Side-chain replacements in a nanobody against the kinase RsbW

Target, serine/threonine-protein kinase RsbW from Saccharopolyspora: MTEGAAASPEESTVVEIRIAARPGQLPVLRAVVGDLAMRSDFDVDAIADLRLAVEEACASLVQLAQPGSWLSCQLSSDAVQFAMTAEVESADGAGPRTDTFSWRVLTALADKVSTEVVAVHPGSDHLVRIELIKTRTVGP

Starting nanobody: DVQLQESGGGLVQAGGSLRLSCAASGSPSFIMDWGWWRQAPGKEREFVARITLARRTYLADSVKGRFTISIDSAENTLALQMNRLKPEDTAVYYCFAYFFEEYWGQGTQVTVSS

Here is the predicted structure of the unmutated complex.
Amino acid sequence: MTEGAAASPEESTVVEIRIAARPGQLPVLRAVVGDLAMRSDFDVDAIADLRLAVEEACASLVQLAQPGSWLSCQLSSDAVQFAMTAEVESADGAGPRTDTFSWRVLTALADKVSTEVVAVHPGSDHLVRIELIKTRTVGP
Amino acid sequence: DVQLQESGGGLVQAGGSLRLSCAASGSPSFIMDWGWWRQAPGKEREFVARITLARRTYLADSVKGRFTISIDSAENTLALQMNRLKPEDTAVYYCFAYFFEEYWGQGTQVTVSS
């Protein structure tokens, strides 16, 4: 038995995705997340949680995005963890509310979650960003 | 932990060019918000250039038109192309990245002689 071995700790896959900031585009992200997490030997439940976490995070960002703008996402997976950073452009400088049920779901599904609002320059639109990490669990 | 290693510094005559590189390693193996800062002797560290996830670039006024910042996500490296260098550009250049927390390289010396 030598086929299908998980990637070594020194090997990782980075995927960059830019899609229209619309809810209908999110299944693409979900599919990519599932594939990346599987290649890094995450278990079935962790993969399901991660797919949902990414979708919840990106859906929150899409709601804040300027019409006609992009959702930019960088995904990484290796033997240690799965990581995502996603961002949109927003005119009003408000980030995702962190006192909502949606945010609590997100933080329950991922091991670390944060959000930032960054002004690109004075008088400009803002970048609204969510970062998350899911650590691969080593079983008993 | 993310680790940053700069390279490409050195001595160059005014008007010359240098290309700095910063390799990111560790877990996760990507960097999404990173750039370059510099510190001249006796001065505070100052912003040079930044590139965002969406690949928007921002440069300090003092280097606009002369420096170009770029990223190679497949190799997880950041580059700073510095053209028409001036003695005022002499400094230690630091690679900077952010992912949940700030990460800094050890710095690489750039010296521009007259």

The site lies mainly on the target's strands, mixing small residues such as Ala83 and Thr85 with hydrophobic Val120, Leu127 and Ile133 and charged Glu87, Glu89, Arg129 and Glu131. All three nanobody CDR loops reach it. Numbering is sequential along each chain, without an antibody scheme.

All structures and binding effects here are computed, and only experiments could confirm them. Each variant alters the working design, the best nanobody so far, and is compared with it.

1. What happens when p.Met32Asn and p.Asp33Trp in CDR1 accompany p.Ala54Arg in CDR2? Result: Computed binding goes down, and no reliable pose emerges. Met32 and Ala54 only grazed the target, but Asp33 formed a salt bridge with target Arg129. Tryptophan cannot supply that charge, a plausible cost, though the replacements are not separated.

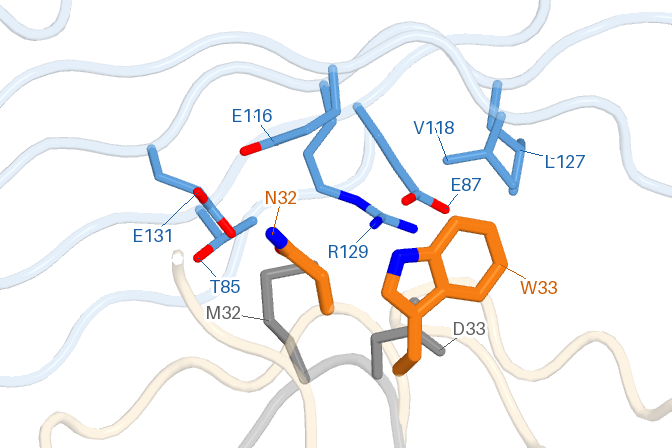
The p.Asp33Trp and p.Met32Asn replacements are overlaid on the earlier pose near target Thr85 and Arg129, with old side chains gray, new ones orange and target residues blue. These views use one predicted model apiece and draw its polar contacts as dashes; the text follows the consensus of the predictions, so the two can differ.

2. How does the nanobody fare with p.Phe30Asp, p.Leu53Val and p.Phe99Tyr, one in each CDR? Result: It is expected to be a weaker binder, with uncertain placement. Phe30 lay against target Val14 and Gln74, Leu53 against target Cys73, Thr85 and Glu87, and Phe99 against target Ala83, Glu131 and Ile133. Adding charge, shortening a side chain or adding a hydroxyl could each disturb this packing.

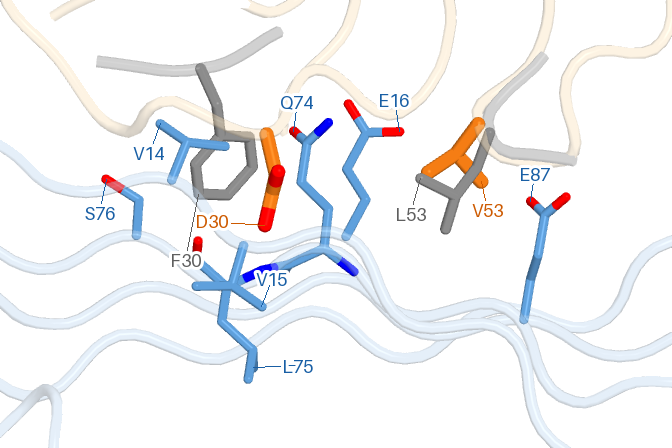
The p.Leu53Val and p.Phe30Asp replacements are overlaid on the earlier pose near target Val14, Gln74 and Glu87.

3. What do two amides do, p.Ser27Asn in CDR1 and p.Tyr98Gln in CDR3? Result: The pair is predicted to be harmful. Ser27 hydrogen-bonded to target Asp78, while Tyr98 both rested on and hydrogen-bonded to target Glu116. Amides can form such bonds too, but without a dependable pose the cause stays open.

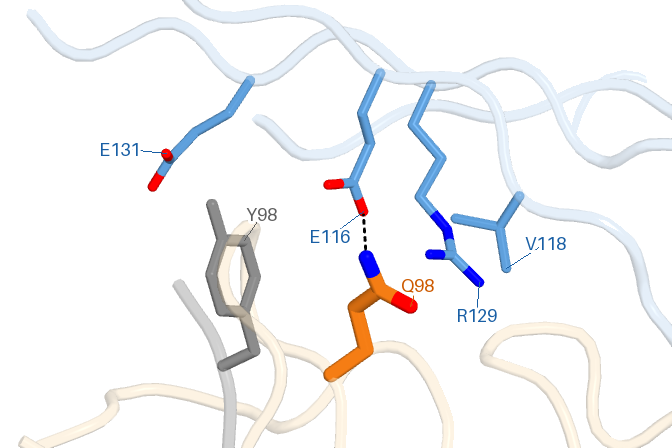
The p.Tyr98Gln replacement appears with target Glu116, Arg129 and Glu131.

4. What about p.Met32Asn together with p.Tyr98His? Result: This is a large predicted gain, and it becomes the working design. Where Met32 just brushed target Gln74, Asn32 nestles against target Gln74 and Thr85 and hydrogen-bonds to both. His98 gives up tyrosine's bond, only skimming target Glu116, Arg129 and Glu131, and binder Arg56 gains contact with target Leu127. An amide suits its polar neighbours, though neither replacement can claim the gain alone.

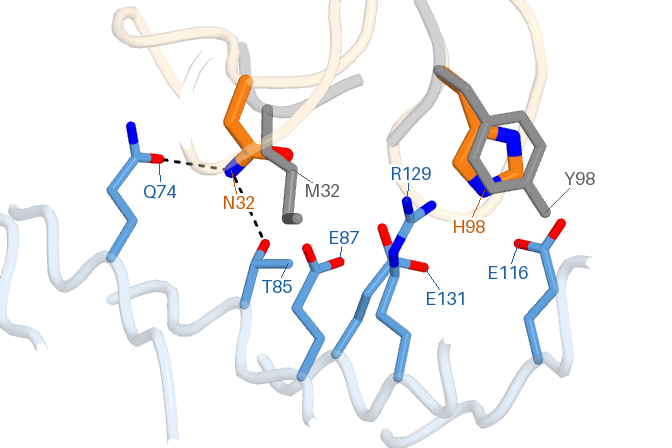
The p.Met32Asn and p.Tyr98His replacements appear with target Gln74, Thr85, Glu116 and Arg129.

5. What follows from shifting the charge positive with p.Asn32Arg in CDR1 and p.Glu101Lys and p.Glu102Gln in CDR3? Result: Computed binding goes down sharply, leaving no trustworthy pose. Neither glutamate had a stable target contact, whereas Asn32 bonded to target Gln74 and Thr85. Arginine may be too long there, although the overall charge shift could also matter.

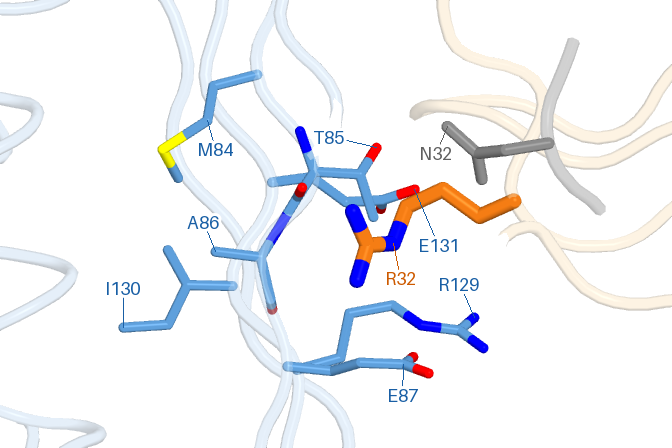
The p.Asn32Arg replacement is overlaid on the earlier pose near target Thr85, Glu87 and Arg129.

6. How do the beta-branched replacements p.Phe30Ile and p.Leu53Thr fare? Result: They are predicted to be strongly deleterious, and the pose is unresolved. In the working design, Phe30 meets target Ser12 and Val14, while Leu53 covers target Ser72, Gln74, Thr85 and Glu87. Shorter, more polar threonine may cover that patch poorly, but this pair cannot apportion the loss.

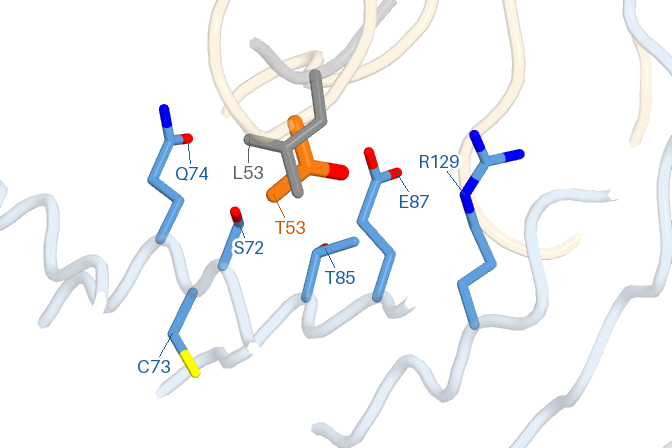
The p.Leu53Thr replacement appears with target Ser72, Gln74, Thr85 and Glu87.

7. What does an aromatic ring do in CDR2, with p.Thr52Phe? Result: Computed binding goes up, and Phe52 is carried forward. Thr52 only grazed target Arg129, but the ring reaches target Val118, Val120 and Leu127, probably burying that hydrophobic patch. Binder His98 also gains a hydrogen bond to target Arg129, while binder Arg55 loses its salt bridge with target Glu16.

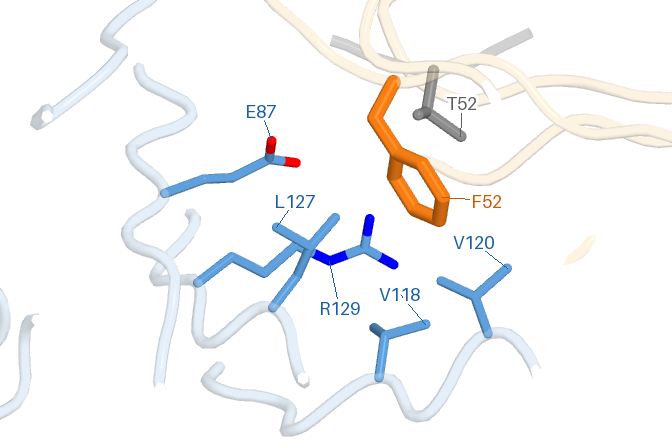
The p.Thr52Phe replacement appears with target Val118, Val120 and Leu127.

8. What comes of p.Ser27Lys and p.Ile31Leu in CDR1 plus p.Glu102Asn in CDR3? Result: The variant is expected to be a stronger binder, and all three are kept. None of these positions held a stable contact in the working design. Now Lys27 forms a salt bridge with target Asp78, Leu31 skims target Gln74, and Asn102 stays free. Binder Phe30 moves from target Val14 to Gln81 and Ala83, its backbone bonding to target Gln74 as Asn32 releases that partner's hydrogen bond. Charge pairing and loop rearrangement may both contribute.

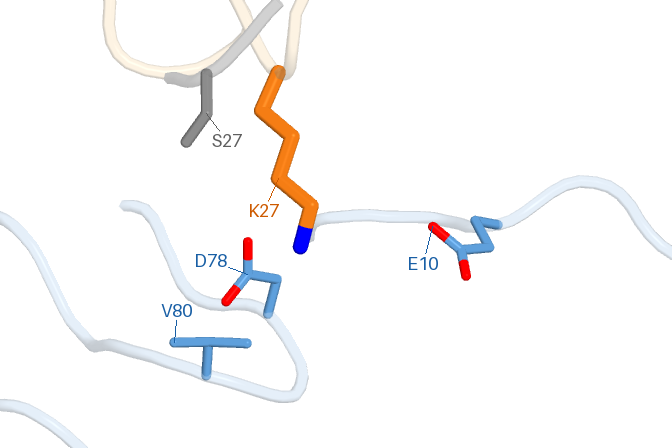
The p.Ser27Lys replacement appears with target Glu10, Asp78 and Val80.

9. What is the effect of a polar side chain in CDR2, with p.Leu53Gln? Result: A large predicted loss follows. Gln53 still touches target Ser72 and Glu87 and hydrogen-bonds to the backbone of target Thr85, but abandons leucine's contacts with target Cys73 and Gln74. Binder Phe30 also loses its backbone bond. The new hydrogen bond apparently cannot make up for leucine's snug nonpolar fit.

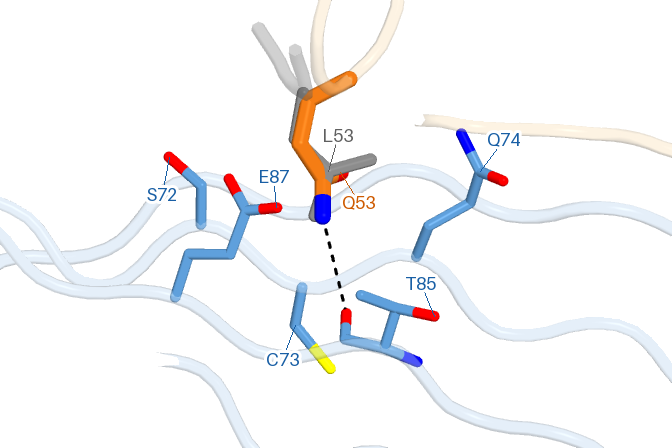
The p.Leu53Gln replacement appears with target Ser72, Cys73, Gln74, Thr85 and Glu87.

10. And what of p.Phe30Leu combined with p.Leu53Asn? Result: The combination is predicted to be deleterious. Leu30 keeps phenylalanine's contacts with target Ser76 and Ala83 but lacks its backbone bond. Asn53 exchanges leucine's broad coverage for contact with target Gln74 and a hydrogen bond to target Glu87. Binder Ser29 loses its bond to target Ser12, and binder Arg55 approaches like-charged target Arg18, so several causes are possible.

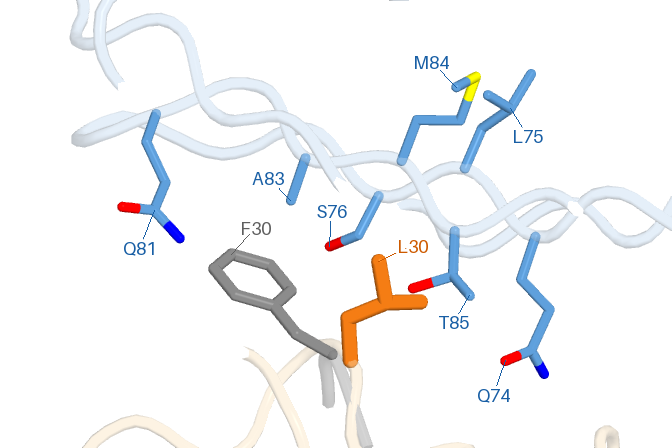
The p.Phe30Leu replacement appears with target Gln74, Ser76, Ala83 and Met84.

11. How do p.Ser29Tyr in CDR1 and p.His98Asn in CDR3 compare with the working design? Result: They are predicted to be very harmful. Tyr29 leans on target Glu10 instead of bonding to target Ser12. His98 had come to hydrogen-bond with target Arg129 and Glu131, which shorter Asn98 only brushes. Either loss could matter, as could the missing backbone bond from binder Phe30.

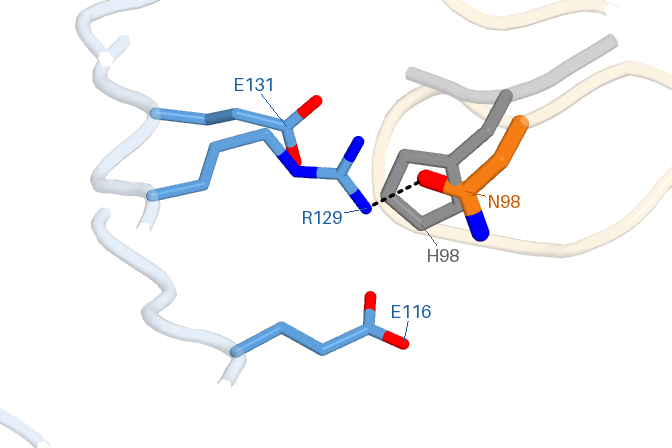
The p.His98Asn replacement appears with target Glu116, Arg129 and Glu131.

12. What happens when p.Phe52Glu puts an acid in CDR2? Result: Computed binding goes down steeply. Glu52 gains a salt bridge with target Arg129 and still touches target Leu127, but leaves target Val118 and Val120 and sits near negative target Glu87. Lost hydrophobic cover and repulsion probably outweigh the bridge.

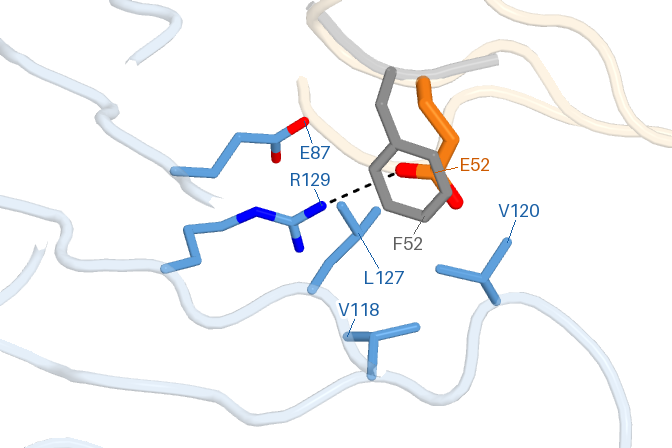
The p.Phe52Glu replacement appears with target Glu87, Val118, Val120, Leu127 and Arg129.

13. What does p.Phe30Ile do by itself? Result: It is predicted to be neutral, and Phe30 stays. Ile30 merely grazes target Gln74, without phenylalanine's backbone bond or its contacts with target Ser76, Gln81 and Ala83. The contacts do not explain this tolerance. It points toward Thr53 as the problem in variant 6, although the working design has since changed.

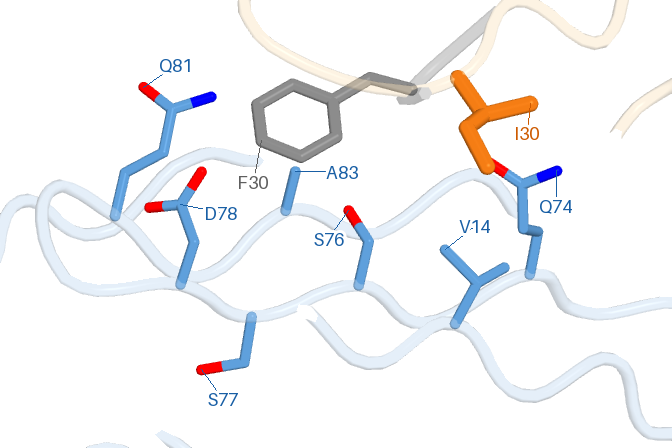
The p.Phe30Ile replacement appears with target Gln74, Ser76, Gln81 and Ala83.

14. How does p.Ser29Leu in CDR1 fare? Result: It brings a predicted loss. Leucine has no hydroxyl to maintain serine's bond with target Ser12 and finds no lasting partner. Neighbouring binder Phe30 also slips from target Gln81 and Ala83, suggesting that serine helps seat the loop.

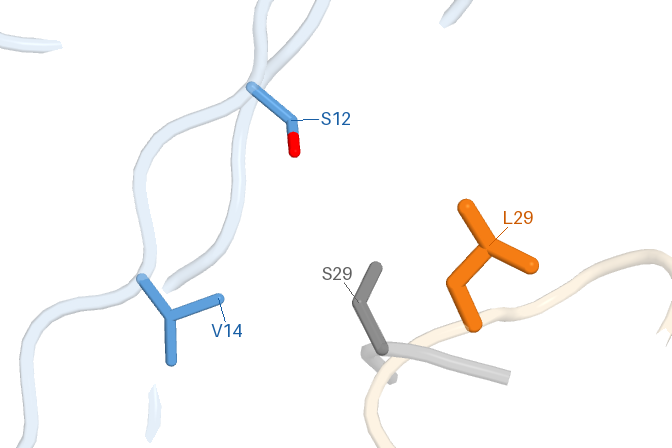
The p.Ser29Leu replacement appears with target Ser12 and Val14.

15. What changes when p.Ser29Leu is joined by p.Phe52Ala? Result: The variant is expected to be a much weaker binder. The bond to target Ser12 disappears again, and Ala52 leaves target Val118 and Val120, only skimming target Glu87 and Leu127. Binder His98 also loses its bond to target Arg129 while gaining one to target Glu116. Since the predicted loss exceeds that of Leu29 alone, removing the ring likely adds its own cost.

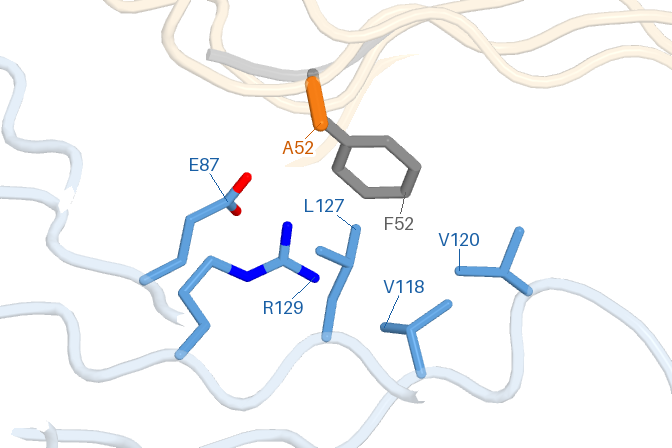
The p.Phe52Ala replacement appears with target Val118, Val120 and Leu127.

16. What is the outcome of p.Asn32Gly in CDR1 with p.Tyr58Arg in CDR2? Result: Computed binding goes far down, with no credible pose. Glycine has no side chain to keep Asn32's hydrogen bond to target Thr85, and arginine replaces a ring that rested on target Val120 and His121. Either could be responsible.

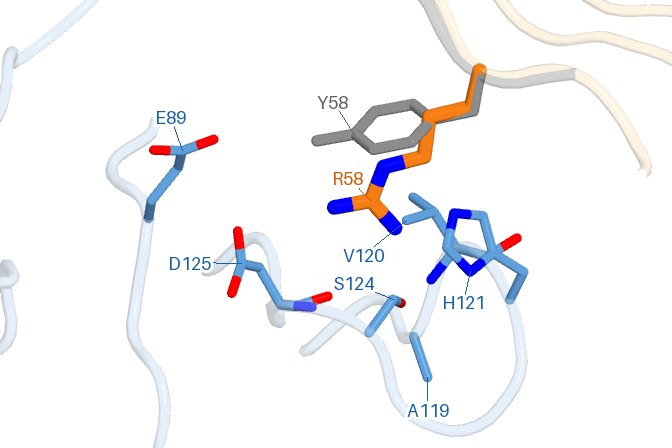
The p.Tyr58Arg replacement is overlaid on the earlier pose near target Glu89, Val120 and His121.

The best design overall is variant 8, carrying p.Ser27Lys, p.Ile31Leu, p.Met32Asn, p.Thr52Phe, p.Tyr98His and p.Glu102Asn. It has a confidently modelled interface and is predicted to bind far more strongly than the starting nanobody.

Final nanobody: DVQLQESGGGLVQAGGSLRLSCAASGKPSFLNDWGWWRQAPGKEREFVARIFLARRTYLADSVKGRFTISIDSAENTLALQMNRLKPEDTAVYYCFAHFFENYWGQGTQVTVSS

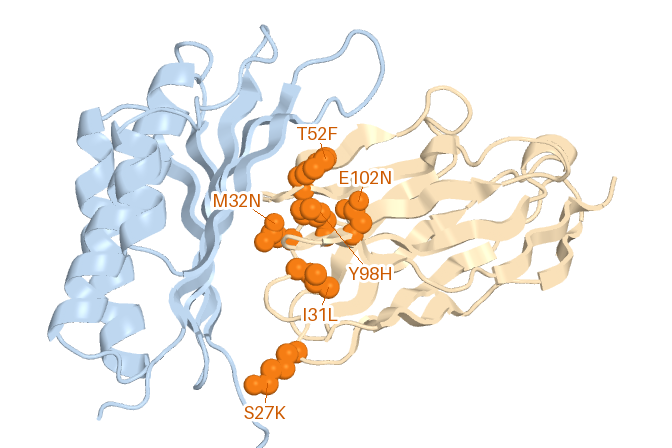
The whole final complex shows the target in pale blue and the binder in pale orange, with side chains that differ from the start as orange spheres.

What does this target want from a binder? The predictions most directly favor an aromatic ring at binder position 52 over target Val118, Val120 and Leu127, leucine at 53 across target Ser72, Cys73, Gln74 and Thr85, and serine at 29 bonding to target Ser12. From combined replacements, they also favor Asn32 beside target Thr85, His98 bonding to target Arg129 and Glu131, and Lys27 opposite target Asp78.

Other modelled supports are less well tested: salt bridges from binder Asp33 to target Arg129 and from binder Arg56 to target Glu87 and Glu89, binder Tyr58 on target Val120, and binder Phe99 and Phe100 around target Glu131 and Ile133. Binder position 30 accepts phenylalanine or isoleucine. The predictions argue against small or acidic side chains at 52, polar ones at 53 and bulky ones at 29, and against trading well-fitted hydrophobic cover for an isolated hydrogen bond or salt bridge.